Mutational analysis of a nanobody designed against MerR

The target is the regulatory protein MerR from Planctomycetia, possibly a single domain of it: MTELQNIEERLARIEDVLQSLQLPKKEKYFYSTAEVAERLGLSQWYVRRLCALGEIKAEKHPENGRFLIPAKEVQRIESRRDALK

The starting nanobody, numbered sequentially along its chain, is: EVQLVESGGGLVQPGGSLRLSCAASGFTISSYAMAWFRQAPGKEREFVAESGSDRRTFYGASVVGRFTMSRDDSKNTVYLQMNSLRAEDTAVYYCAAQRDDSDTDYFDYWGQGTLVTVSS

Predicted complex (target, then binder):
């Protein structure tokens, strides 16, 4: 058994330990219209129309004009829909 | 070649009705959000109505309750039924198309428009 094989086995064990740790999720700051539509059970064009008319507060990406919906706005919308169940 | 061709514009008295049509060619509207916009002289273009492939519609606040948008995917055509017309509805009306899955308020295709004049 070579020394390289021993090193590879130790690296694989270290990788397994790292994967078993729950690393902090990267918090999403913005959502797309598609992601919001999926979360709310709405069609994407409908969410996009709400953004365009200001019913959903969204920013526009400076280079391509895509709507960027802040996570705080998504939380506001979801809280309202849950309260109306 | 993609085209959107509006028709049905004309002169009408206040309180009257008019039905606009928009025939699409060069693409199938079945996966598009189809919309109506209007622009009066000296004003910015205003959203009127939109309908996606899910058969839902959304109306601008100035026309809700008076205008009805419909689509007939089998004829590749959308319609705008305009009732209780007012002088402020006078404008050039445009048909526009955007993919349902677009992330922007940018429409891919526009018609050349049809003039609606509401005047006594």

None of these binders has been made or assayed, and all structures and binding effects are predictions.

The first mutant combines S51G with D100S and scores far below the starting sequence, with no reliably modelled complex. In the parent, CDR2 residue Ser51 only grazes target Trp45, while Asp100 in CDR3 hydrogen-bonds through its backbone to target Arg48. Neither contact obviously requires the original side chain, so the loss is unexplained.

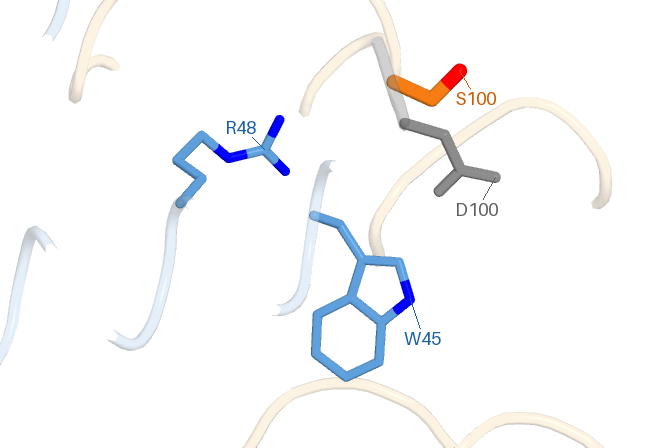
D100S laid onto the parent pose near target Trp45 and Arg48, with the old side chain gray, the new one orange and target residues blue. Throughout, dashed lines are the polar contacts of just the one model drawn; the text goes by what most predictions agree on, which may be fewer bonds.

F58P with D103E is predicted to be beneficial. In CDR2, Pro58 keeps the contacts of Phe58 with target Trp45, Tyr46 and Arg49 but gives up Leu50 and Leu53, and binder Asp54 loses its hydrogen bond to Trp45. In CDR3, Glu103 retains the aspartate's contacts with target Thr33, Arg66 and Phe67, adding hydrogen bonds to Gln44 and the Thr33 backbone. The longer acid's reach may account for the gain, although neither mutation is tested alone. This mutant becomes the parent sequence.

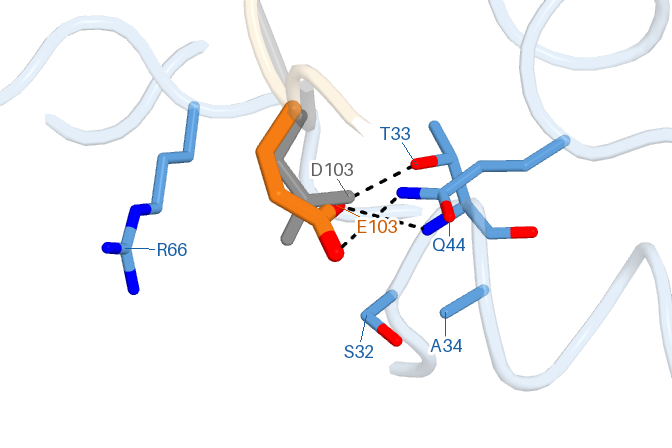
D103E beside target Thr33, Gln44 and Arg66.

Pairing D54M with P58W is predicted to be strongly deleterious and leaves the binding mode uncertain. The parent's Asp54, in CDR2, hydrogen-bonds to target Ser43 and lies against Trp45, while Pro58 rests on the same target helix. Methionine lacks the carboxylate, and tryptophan is far bulkier than proline; either difference could be responsible.

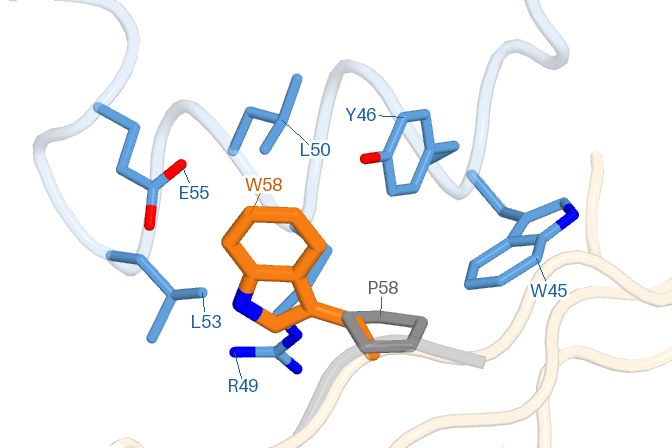
P58W laid onto the parent pose near target Trp45, Tyr46 and Arg49.

The mutant carrying P58E and T104E also falls far below the parent, without a dependable pose. Pro58 ordinarily meets target Trp45, Tyr46 and Arg49, and Thr104 in CDR3 lies against target Gly65 and Arg66 while its backbone bonds to Arg48. Nearby arginines might seem to invite glutamates, but one or both of these close contacts may suit a compact, uncharged residue better.

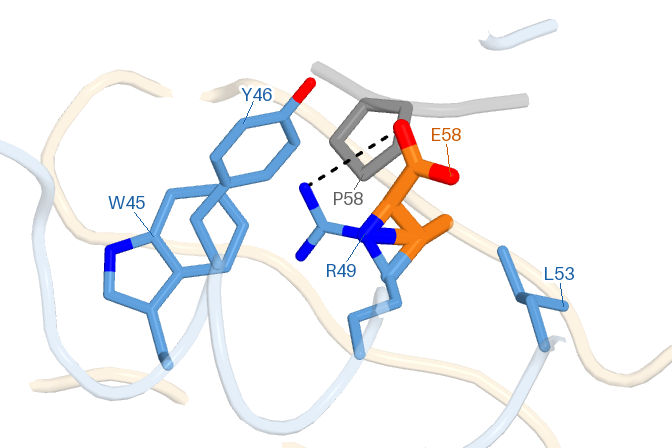
P58E with target Trp45, Tyr46, Arg49 and Leu53.

G52M together with F107W is predicted to weaken binding. The parent's Gly52 in CDR2 and Phe107 in CDR3 only brush target Trp45 and Arg49, respectively. Met52 now reaches target Ser43 and Trp107 meets Trp45, but the nanobody sits differently, so the added bulk may displace the original fit instead of extending it.

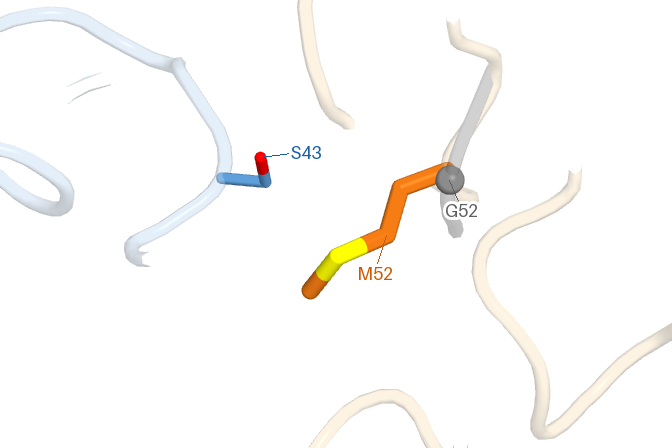
G52M near target Ser43, with the parent laid onto the new pose.

For E50L with S53F, the prediction is much weaker binding and no well-defined complex. Glu50 in CDR2 of the parent lies against target Trp45 and forms a salt bridge with Arg49, whereas Ser53 scarcely reaches Trp45. Leucine cannot pair with arginine, a plausible cost, though the new phenylalanine may contribute too.

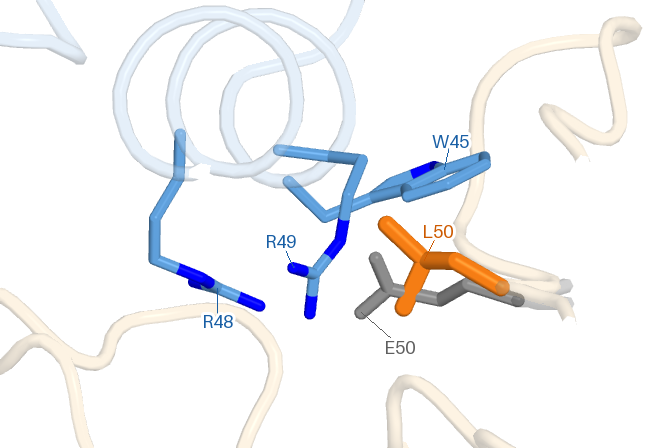
E50L laid onto the parent pose beside target Trp45, Arg48 and Arg49.

D54W alone is predicted to be severely deleterious, and the mutant cannot be placed with confidence. A large indole replaces the small carboxylate that hydrogen-bonds to target Ser43 beside Trp45. The site appears to favor a short hydrogen-bond acceptor over additional hydrophobic surface.

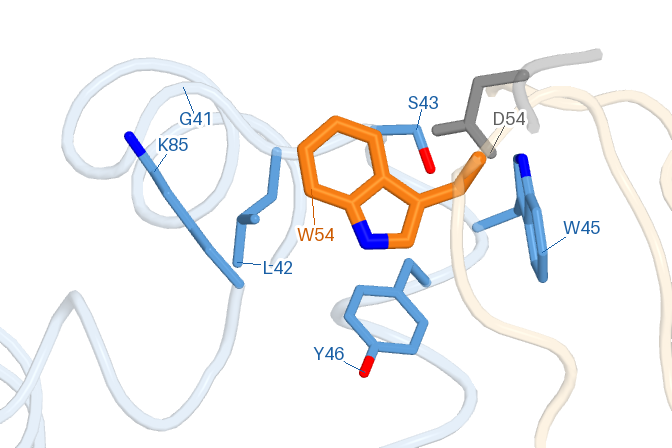
D54W near target Ser43, Trp45 and Tyr46.

The single mutation Q98L is predicted to strengthen binding. Gln98 in CDR3 both hydrogen-bonds to target Arg48 and lies against it; Leu98 keeps only the packing, and binder Tyr106 gains a contact with target Gly65. Arginine has an aliphatic stem beneath its charged tip, and covering that stem may be worth more than the lost bond. Leu98 is carried forward in the parent sequence.

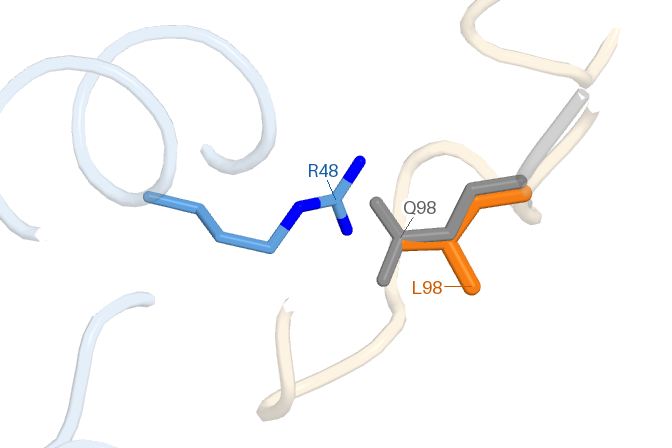
Q98L beside target Arg48.

S102T scores far below this new parent, and its pose is unresolved. Ser102 in CDR3 hydrogen-bonds to target Arg48 through its backbone. Threonine preserves the hydroxyl and adds only a methyl group, which suggests that the loop has little room here or depends on a conformation that branching disfavors.

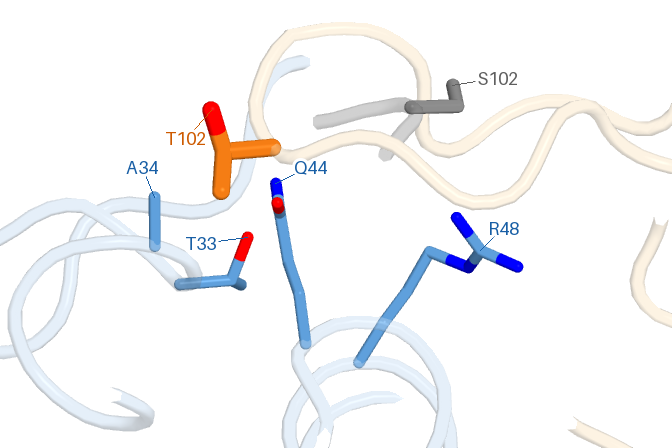
S102T laid onto the parent pose near target Gln44 and Arg48.

S53V with Y106H is predicted to be roughly neutral. Val53 remains peripheral, skimming target Ser43 and Trp45 where serine skimmed Trp45 alone. His106 lacks the tyrosine's steady contact with target Gly65, while binder Asp54 regains its hydrogen bond to Trp45. These changes may be minor or may cancel, and the parent is retained.

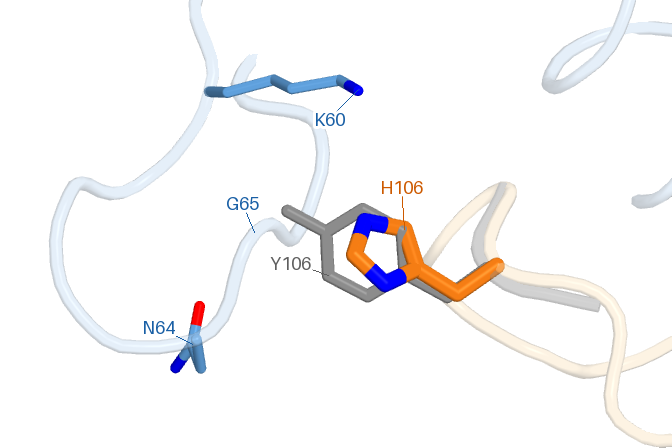
Y106H near target Lys60, Asn64 and Gly65.

Combining D54E and D105V is predicted to weaken binding greatly, leaving no trustworthy model of the complex. Glutamate keeps the charge of Asp54 but may overshoot target Ser43. In CDR3, Asp105 forms a salt bridge with target Lys60 and contacts Phe67, and valine cannot supply that charge pairing. The two effects cannot be separated.

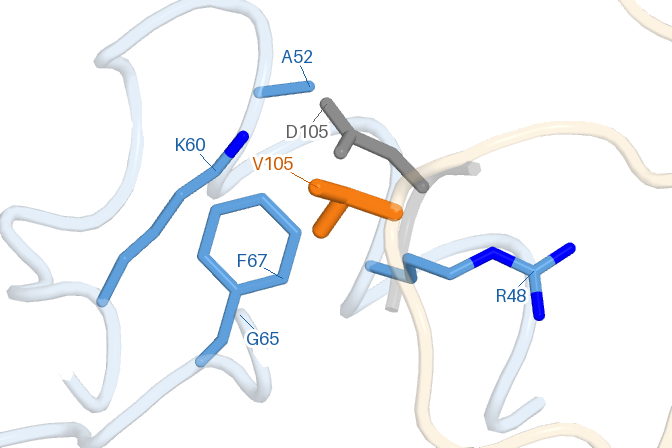
D105V laid onto the parent pose near target Lys60 and Phe67.

R99I on its own scores far below the parent and yields no credible pose. Arg99 in CDR3 engages the target only through a backbone hydrogen bond to Arg48, so direct contacts do not explain the result. Its side chain may instead help to shape the loop.

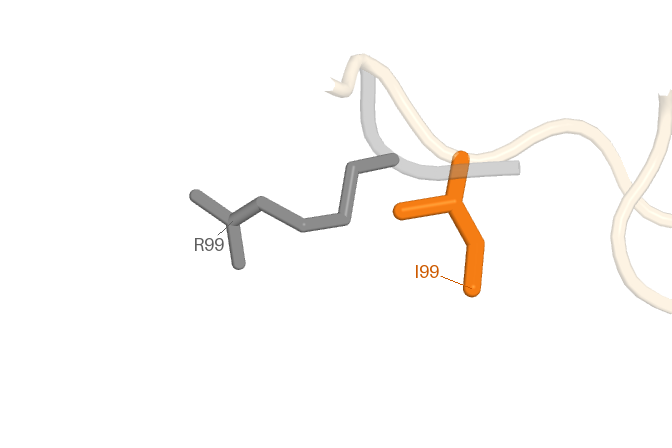
R99I, with no target residue close enough to be drawn.

The E50Y and G52S mutant is predicted to be highly deleterious, again with an uncertain binding mode. Tyrosine removes the salt bridges from Glu50 to target Arg48 and Arg49, and serine adds a side chain where Gly52 just reaches target Trp45. As with leucine at position 50, lost charge is a likely cause, but the accompanying mutation prevents a firm assignment.

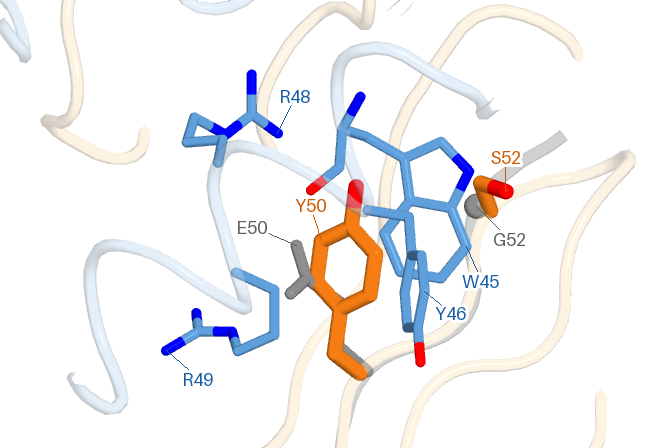
E50Y and G52S laid onto the parent pose near target Trp45, Arg48 and Arg49.

G52M, now paired with S102E, scores far below the parent. Met52 again contacts target Ser43, while Glu102 loses the serine's backbone bond to target Arg48 and only grazes it and Gln44. The pose shifts, bringing framework Phe37 and Phe47 onto target Trp45 and Phe47 onto Tyr46. These gains apparently fail to offset the loss of contacts between binder Ala33 and target Trp45, binder Phe47 and target Leu53, and binder Glu50 and target Arg48.

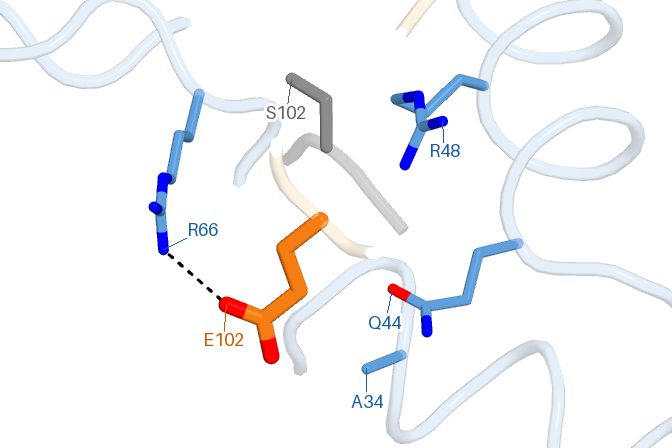
S102E near target Gln44, Arg48 and Arg66.

Introducing S102K with Y106W is predicted to weaken binding sharply. Lys102 keeps the backbone bond to target Arg48, and Trp106 adds target Asn64 to the tyrosine's contact with Gly65, so the contacts offer no explanation. Every larger residue tried at position 102 fares badly, however, and lysine also brings positive charge near an arginine.

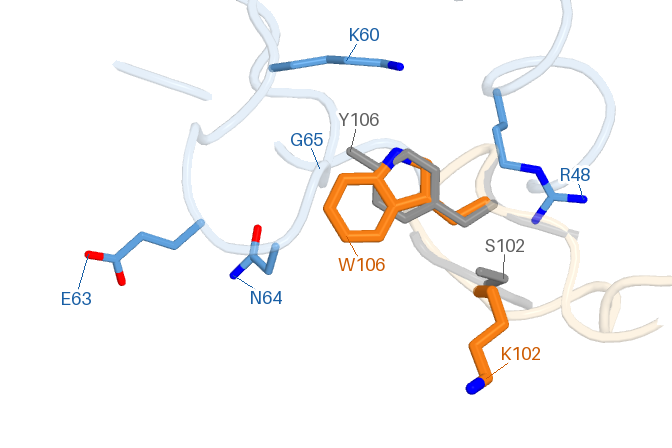
S102K and Y106W near target Arg48, Asn64 and Gly65.

S53G with D100L scores above the parent. Gly53 gives up the serine's marginal contact with target Trp45. Asp100 had used its backbone to bond to target Trp45 and Arg48, whereas Leu100 lies against Trp45, a natural partner for a nonpolar side chain. Binder Asp54 recovers its hydrogen bond to Trp45, although Ala33 loses contact with that residue and the backbones of Arg99 and Ser102 release target Arg48. Hydrophobic packing may outweigh these losses, but the gain belongs to the pair, and both mutations are kept.

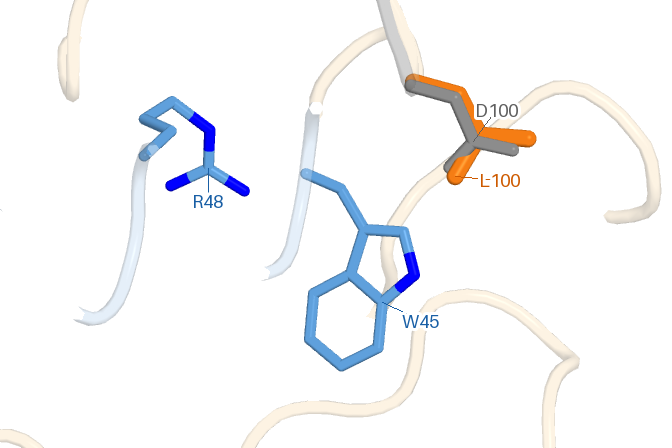
D100L beside target Trp45 and Arg48.

This mutant is the best design overall, carrying S53G, F58P, Q98L, D100L and D103E. It scores far above the starting nanobody and has a confidently predicted interface: EVQLVESGGGLVQPGGSLRLSCAASGFTISSYAMAWFRQAPGKEREFVAESGGDRRTPYGASVVGRFTMSRDDSKNTVYLQMNSLRAEDTAVYYCAALRLDSETDYFDYWGQGTLVTVSS

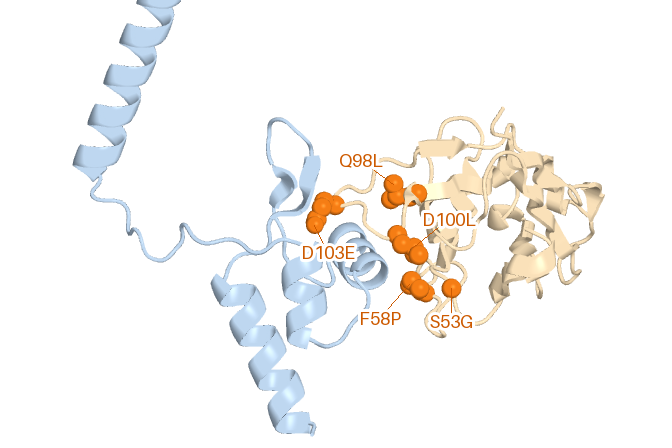
The final complex, with the target pale blue, the binder pale orange and side chains that differ from the start as orange spheres.

The predictions favor a binder that covers the target helix bearing Trp45, Tyr46, Arg48 and Arg49 with a mixture of nonpolar and acidic side chains. Binder Leu100, Pro58 and Arg56 lie against target Trp45, Leu98 against Arg48, and framework Phe47 against Arg49 and Leu53. Among the acids, the models prefer Glu50 to pair with both target arginines, a short Asp54 to bond to Ser43 and Trp45, and a longer Glu103 to reach Thr33 and Gln44. Binder Glu103, Thr104, Asp105 and Tyr106 extend the interface over the target strand from Gly65 to Phe67.

The same predictions argue against removing the acids at binder positions 50, 54 and 105, enlarging Gly52 or Ser102, replacing Arg99 with isoleucine, or putting tryptophan or glutamate at position 58. Of these cautions, those at positions 54, 99 and 102 are best supported because single mutants isolate them; the others rest on paired mutations.